# Reading a Binding Face: Antibody Substitutions Against a DUF4019 Protein

Our target is a DUF4019 domain-containing protein from Alphaproteobacteria, possibly just one domain of it. The binder is an antibody Fv, a heavy-chain and a light-chain variable domain. Every structure and every binding outcome here is computed; nothing has been measured.

Target sequence: MHRIATIIAAVALLAGCSMKADMDAGSKAIAAFHRDVDAGQYQKVWAESATDMKGSTPADRLAALLDAVHRKLGRFRSGSQVGFNDNVSGAGHTLSVTYEARYEKGAATEQFVFRMDGNRALLAGYHINSDALILG

Starting design: VH: QVQLQESGPGLVKPSQTLSLSCTVSGGFKANDFYAGSWIRQYPGKGLEWIGYILYSGKTNYNPSLKSRITISQHTSENQFSLKLNSVTVADTAVYYCARATLGYSDGNLQVIWGQGTMVTVSS VL: QSVLTQPPSASGSPGQSVTISCTGTSSEVGDYFFVSWYQHHPGKAPKLIISEVSYRPSGVPDRFSGSKSGNTASLTVSGLQAEDEAEYYCSSRAKNGVLVFGGGTKLTVL

Residues are numbered sequentially along each chain shown, not by an antibody scheme.

How does the starting design sit? In the model, heavy-chain Phe33 and Leu102 cover a greasy patch that includes target Leu65 and Leu133. Heavy-chain Lys58 pairs its charge with target Asp131, and light-chain Glu52 does the same with target Arg71 and Lys72. Light-chain Tyr32 reaches target Glu104 and Lys105 at the edge.

This design is our first reference. Each trial changes two residues of the reference, and a pair is carried forward only if it is predicted to bind better.

## Trial 1: heavy-chain tyrosine 104 to histidine, serine 105 to glutamine

Both residues sit in CDR-H3. Tyr104 packs against target Arg61, and Ser105 lightly grazes target Ala64. I'm tempted to drop this pair from the panel. Would that mean missing a better binder?

Prediction: No, drop it; binding declines sharply, and the reference stands. The model finds no pose it can trust, so there are no new contacts to read. Losing the larger tyrosine ring beside Arg61 may contribute, but the pair can't be split.

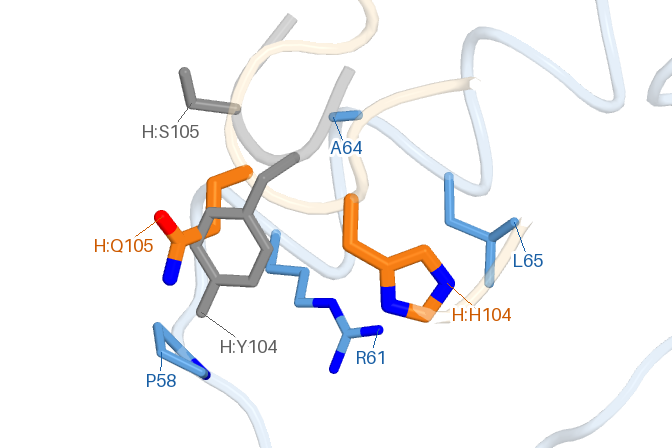
Heavy-chain tyrosine 104 to histidine and serine 105 to glutamine, laid onto the earlier pose, with the old side chains gray, the new ones orange and target residues Pro58, Arg61, Ala64 and Leu65 blue. The close-ups each come from a single predicted structure, whose polar contacts are dashed; some don't hold up in repeat predictions, and the text doesn't count them.

## Trial 2: heavy-chain tyrosine 34 to methionine, tyrosine 55 to methionine

Tyr34, in CDR-H1, only brushes target Ile134. Tyr55, in CDR-H2, packs on Ile134, and its side chain hydrogen-bonds to the backbone of target Ile128. I'd be much obliged if you could tell me whether these substitutions improve affinity for the target.

Prediction: No, affinity drops by a wide margin, and the reference is unchanged. The modelled complex is too uncertain to show where the methionines go. A likely factor is that methionine cannot replace the hydrogen bond made by the Tyr55 side chain.

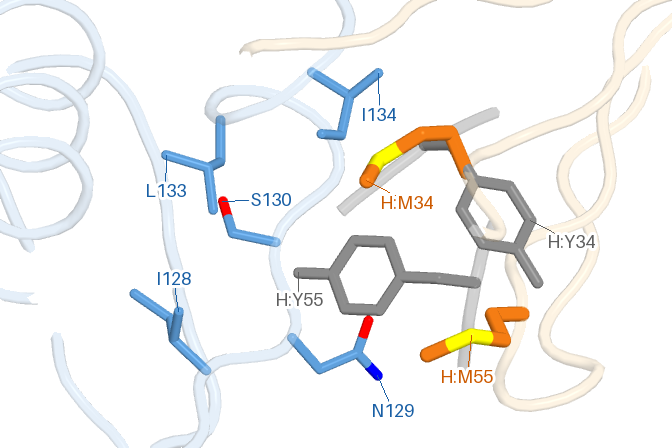
Heavy-chain tyrosine 34 and tyrosine 55 to methionine, laid onto the earlier pose, near target Ile128, Asn129, Ser130, Leu133 and Ile134.

## Trial 3: heavy-chain lysine 58 to methionine, leucine 109 to tyrosine

Lys58, in CDR-H2, packs on target Asp131 and forms a salt bridge with it. Leu109, in CDR-H3, lightly touches target Ile134. Label this variant as gain, loss, or neutral with respect to binding.

Prediction: Loss, a plain one, so neither substitution is kept. This time the contacts are readable. Tyr109 packs on target Lys72 and Ile134 and hydrogen-bonds to the backbone of Ile134, while Met58 merely grazes Asp131. Elsewhere, heavy-chain Tyr55 lets go of Ile134. The new tyrosine contacts probably don't repay the lost salt bridge, since methionine carries no charge.

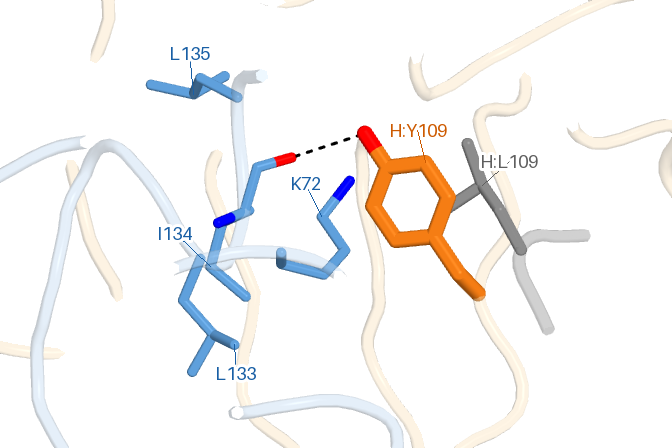
Heavy-chain leucine 109 to tyrosine, with target Lys72, Leu133, Ile134 and Leu135.

## Trial 4: heavy-chain aspartate 106 to tyrosine, light-chain phenylalanine 34 to tyrosine

Heavy-chain Asp106, in CDR-H3, has slight contact with target Ala64 and Arg71. Light-chain Phe34, in CDR-L1, packs on target Lys72 and Gly136. Does the binder bind the target better with this pair?

Prediction: No, much worse; the reference holds. No dependable arrangement emerges, so the new contacts are unknown. One plausible cost is the loss of aspartate's negative charge near the positive Arg71.

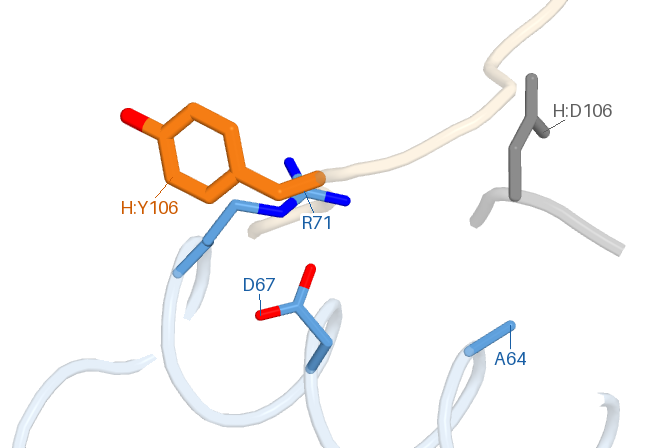
Heavy-chain aspartate 106 to tyrosine, laid onto the earlier pose, near target Ala64, Asp67 and Arg71.

## Trial 5: heavy-chain leucine 54 to arginine, serine 105 to lysine

Leu54, in CDR-H2, packs on target Asp131 and Ile134. Ser105 skims target Ala64. I'm tempted to leave this pair out. Would a better binder be missed?

Prediction: No, leave it out; binding falls far below the reference, which stays. The model commits to no placement for either residue. Arginine might have suited Asp131, but it is a poor match for greasy Ile134, and the contacts cannot settle the matter.

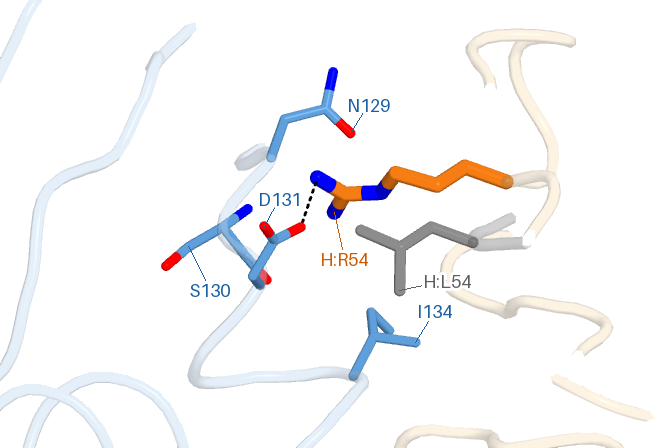
Heavy-chain leucine 54 to arginine, with target Asn129, Ser130, Asp131 and Ile134.

## Trial 6: light-chain tyrosine 32 to aspartate, phenylalanine 34 to arginine

Both residues lie in CDR-L1. Tyr32 packs on target Glu104 and Lys105, and its side chain hydrogen-bonds to the backbone of Glu104. Phe34 packs on target Lys72 and Gly136. Could you tell me whether this pair improves affinity?

Prediction: No, affinity drops steeply, and the reference remains. The predicted pose is unreliable. Like charges are a reasonable suspicion: Asp32 would sit near Glu104, and Arg34 near Lys72.

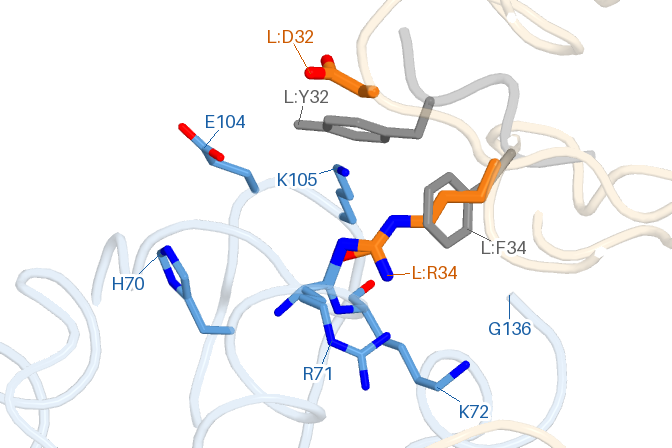
Light-chain tyrosine 32 to aspartate and phenylalanine 34 to arginine, near target His70, Arg71, Lys72, Glu104, Lys105 and Gly136.

## Trial 7: heavy-chain tyrosine 104 to phenylalanine, light-chain tyrosine 32 to aspartate

Heavy-chain Tyr104 packs on target Arg61. Light-chain Tyr32 holds its place beside Glu104 and Lys105. Gain, loss, or neutral?

Prediction: Loss, and a large one; the reference is untouched. Again the model offers no trustworthy contacts. Phenylalanine keeps the aromatic ring, so the acid placed near target Glu104 may be the heavier burden, though this trial can't prove it.

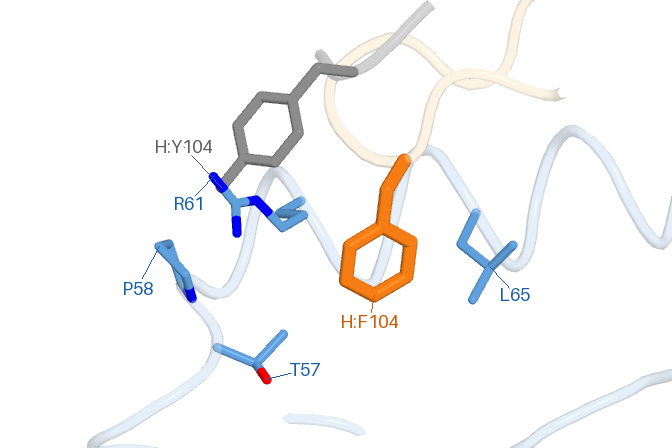
Heavy-chain tyrosine 104 to phenylalanine, with target Thr57, Pro58, Arg61 and Leu65.

## Trial 8: heavy-chain phenylalanine 33 to lysine, light-chain leucine 99 to methionine

Heavy-chain Phe33, in CDR-H1, packs on target Leu65, Ile128 and Leu133. Light-chain Leu99, in CDR-L3, packs on target Leu135. Does the binder do better with these substitutions?

Prediction: No, far worse, so the reference carries on. The interface can't be placed with confidence. Putting a charged lysine among three greasy target residues is the likelier problem, since methionine is still hydrophobic.

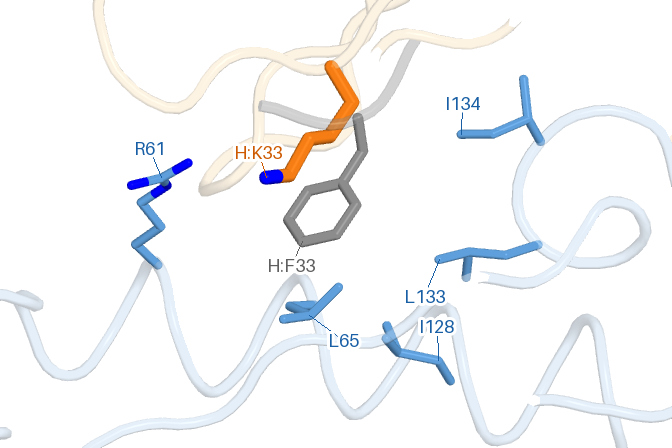
Heavy-chain phenylalanine 33 to lysine, laid onto the earlier pose, near target Arg61, Leu65, Ile128, Leu133 and Ile134.

## Trial 9: heavy-chain lysine 58 to tryptophan, leucine 102 to isoleucine

Lys58 holds its salt bridge with target Asp131. Leu102, in CDR-H3, packs on target Ala68 and Leu133. Suppose I strike this pair from the panel. Do I lose a better binder?

Prediction: No, strike it; binding is much weaker, and the reference stays put. No new contacts can be read. Tryptophan brings bulk but no charge for Asp131, which probably hurts.

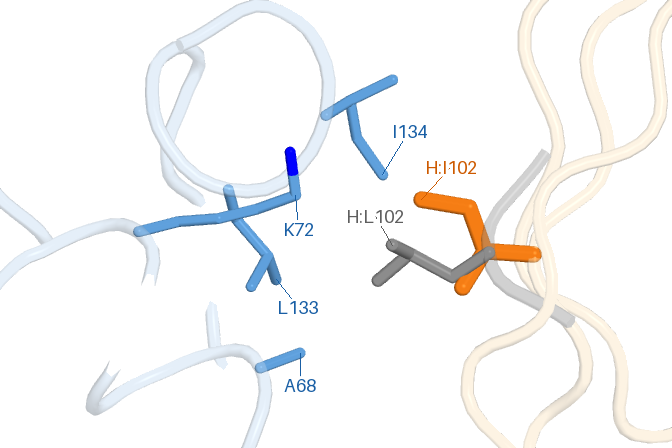
Heavy-chain leucine 102 to isoleucine, laid onto the earlier pose, with target Ala68, Lys72, Leu133 and Ile134.

## Trial 10: heavy-chain lysine 58 to asparagine, glycine 107 to valine

Lys58 is the partner of target Asp131. Gly107, in CDR-H3, makes a hydrogen bond from its backbone to target Arg71. Do these substitutions improve affinity? I'd be glad of your view.

Prediction: No, affinity falls heavily; the reference is retained. The complex has no settled model. Asparagine is polar but uncharged, so the salt bridge is presumably gone; whether valine's added bulk also matters is unresolved.

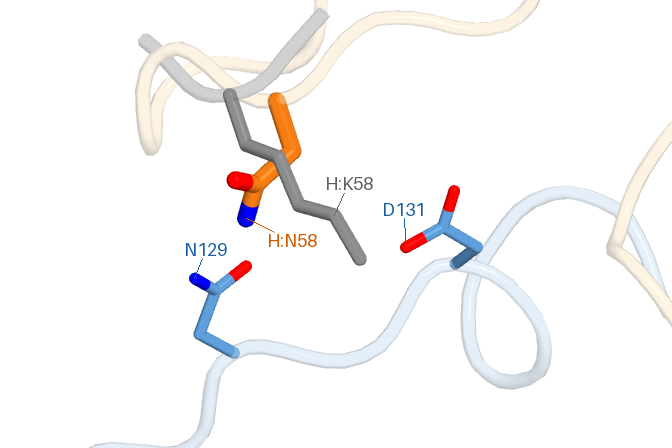
Heavy-chain lysine 58 to asparagine, laid onto the earlier pose, near target Asn129 and Asp131.

## Trial 11: heavy-chain tyrosine 52 to isoleucine, aspartate 106 to alanine

Tyr52, in CDR-H2, hydrogen-bonds to target Asp131 and packs on Asp131 and Leu135. Asp106 slightly touches target Ala64 and Arg71. How would you label this variant: gain, loss, or neutral?

Prediction: Loss, again large, with no change to the reference. The contacts are lost to an uncertain pose. Isoleucine can stay greasy beside Leu135, but its side chain cannot hydrogen-bond to Asp131, a probable cost.

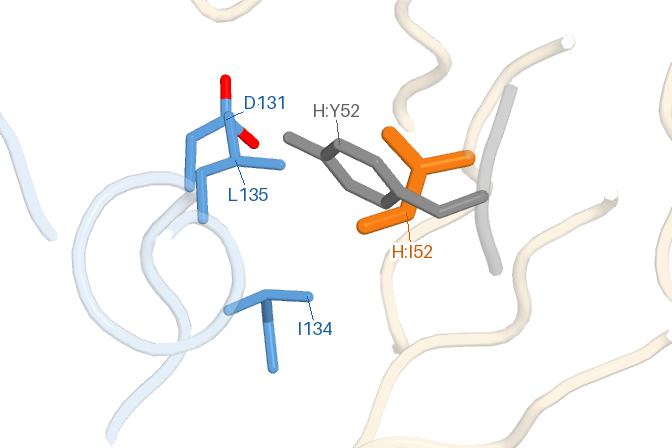
Heavy-chain tyrosine 52 to isoleucine, with target Asp131, Ile134 and Leu135.

## Trial 12: heavy-chain lysine 58 to asparagine, leucine 102 to isoleucine

Both positions are familiar: Lys58 pairs with target Asp131, and Leu102 packs on target Ala68 and Leu133. Does the binder bind better with this combination?

Prediction: No, much worse, and the reference survives. The model cannot place the pair reliably. The missing positive charge at 58 is a fair suspect, but isoleucine 102 has not been tested alone.

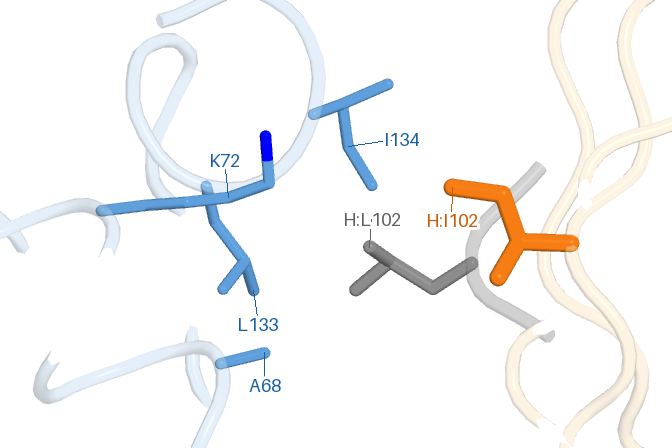
Heavy-chain leucine 102 to isoleucine from this second pairing, laid onto the earlier pose, near target Ala68, Lys72, Leu133 and Ile134.

## Trial 13: heavy-chain alanine 35 to leucine, light-chain tyrosine 32 to aspartate

Heavy-chain Ala35, in CDR-H1, packs on target Ile134 and Leu135. Light-chain Tyr32 makes its usual contacts with Glu104 and Lys105. If I discard this pair, is a better binder lost?

Prediction: No, discard it; binding drops a long way below the reference. No believable pose appears. Leucine is larger than alanine and may crowd a close contact, while Asp32 again brings a negative charge towards Glu104.

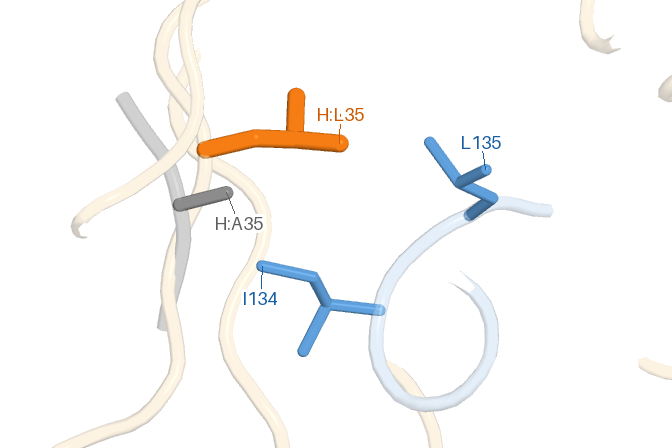
Heavy-chain alanine 35 to leucine, with target Ile134 and Leu135.

## Trial 14: heavy-chain phenylalanine 33 to alanine, tyrosine 104 to histidine

Phe33 packs on target Leu65, Ile128 and Leu133, and Tyr104 packs on target Arg61. Tell me, if you would, whether this pair improves the binder's affinity.

Prediction: Yes, affinity plainly improves, and both substitutions enter the reference. The pose shifts. Ala33 now packs on target Asn129 and Ile134, with a backbone hydrogen bond to Asn129. His104 packs on Leu65, His127 and Ile128, and its side chain hydrogen-bonds to the backbone of Ile128. Heavy-chain Asn31 and Asp32 gain hydrogen bonds to Asn129 and His127, while Tyr52 loses its contacts with Asp131. The smaller alanine may make room for this shift, but the two substitutions share the credit.

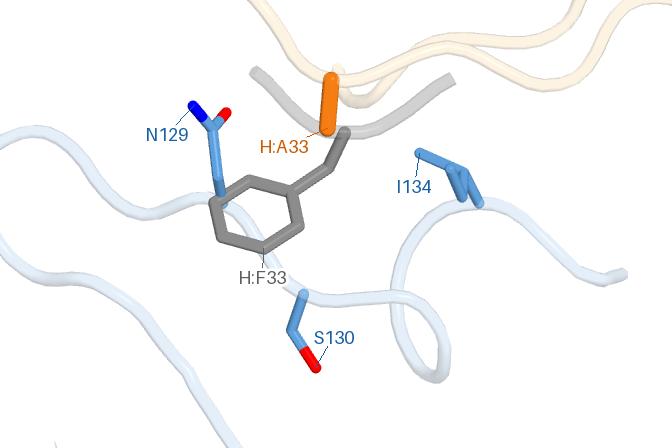
Heavy-chain phenylalanine 33 to alanine, with the old binder laid onto the new pose, near target Asn129, Ser130 and Ile134.

## Trial 15: heavy-chain leucine 102 to phenylalanine, serine 105 to glutamine

In the new reference, Leu102 packs on target Leu133, and Ser105 lightly touches target Arg61. Would you call this pair a gain, a loss, or neutral?

Prediction: Gain, a plain one, and the pair is carried forward. Phe102 packs on target Leu65, Ala68, Val69 and Leu133, and Gln105 makes a backbone hydrogen bond to Arg61. His104 gives up its packing on Leu65. The larger, greasy phenylalanine probably covers more of this hydrophobic patch, though glutamine's share is not isolated.

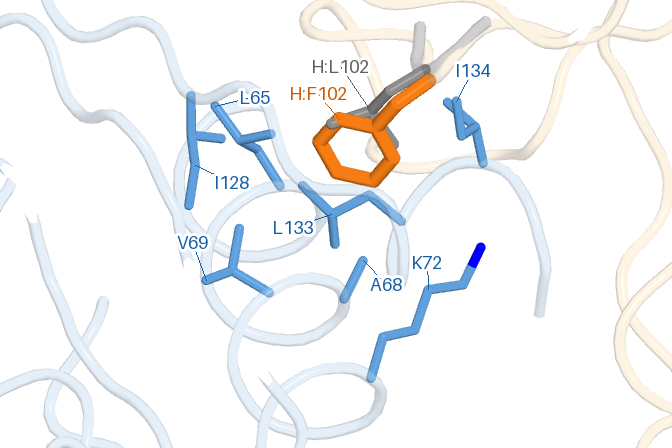
Heavy-chain leucine 102 to phenylalanine, with target Leu65, Ala68, Val69, Lys72, Ile128, Leu133 and Ile134.

## The best design

The overall best is this last reference, with heavy-chain Ala33, Phe102, His104 and Gln105. It is predicted to bind far better than the starting design, through a confidently modelled interface.

Final design: VH: QVQLQESGPGLVKPSQTLSLSCTVSGGFKANDAYAGSWIRQYPGKGLEWIGYILYSGKTNYNPSLKSRITISQHTSENQFSLKLNSVTVADTAVYYCARATFGHQDGNLQVIWGQGTMVTVSS VL: QSVLTQPPSASGSPGQSVTISCTGTSSEVGDYFFVSWYQHHPGKAPKLIISEVSYRPSGVPDRFSGSKSGNTASLTVSGLQAEDEAEYYCSSRAKNGVLVFGGGTKLTVL

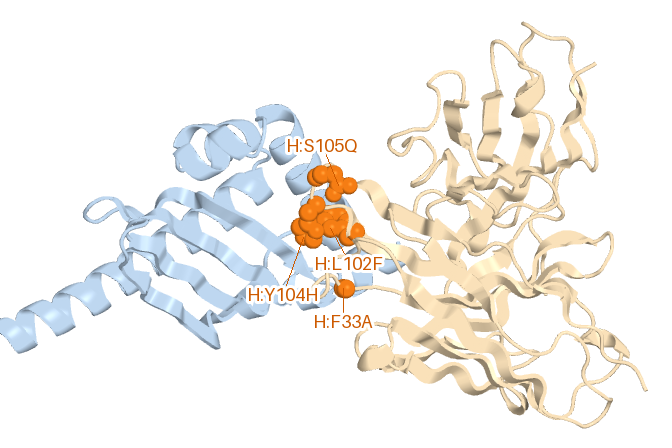
The whole final complex, with the target pale blue, the binder pale orange and the side chains that differ from the start as orange spheres.

## What this target wants from a binder

The predictions favor a large hydrophobic side chain at heavy-chain 102, set against target Leu65, Ala68, Val69 and Leu133. They favor keeping a positive charge at heavy-chain 58 for target Asp131: methionine, tryptophan and asparagine all fare worse there, though always alongside a second substitution. Light-chain Glu52, never varied, supplies the opposite charge for target Arg71 and Lys72.

Around target Asn129 and Ile128, they favor a small residue at heavy-chain 33 together with histidine at 104. Context matters here. Histidine 104 and glutamine 105 fail together in the starting design, yet both belong to the best one, so neither is good or bad in itself.

What should we avoid? The predictions speak against lysine at heavy-chain 33, arginine at heavy-chain 54 and aspartate at light-chain 32, and for keeping tyrosine at heavy-chain 52 and 55 and phenylalanine at light-chain 34. Each of these rests on paired substitutions, so treat them as cautions rather than rules.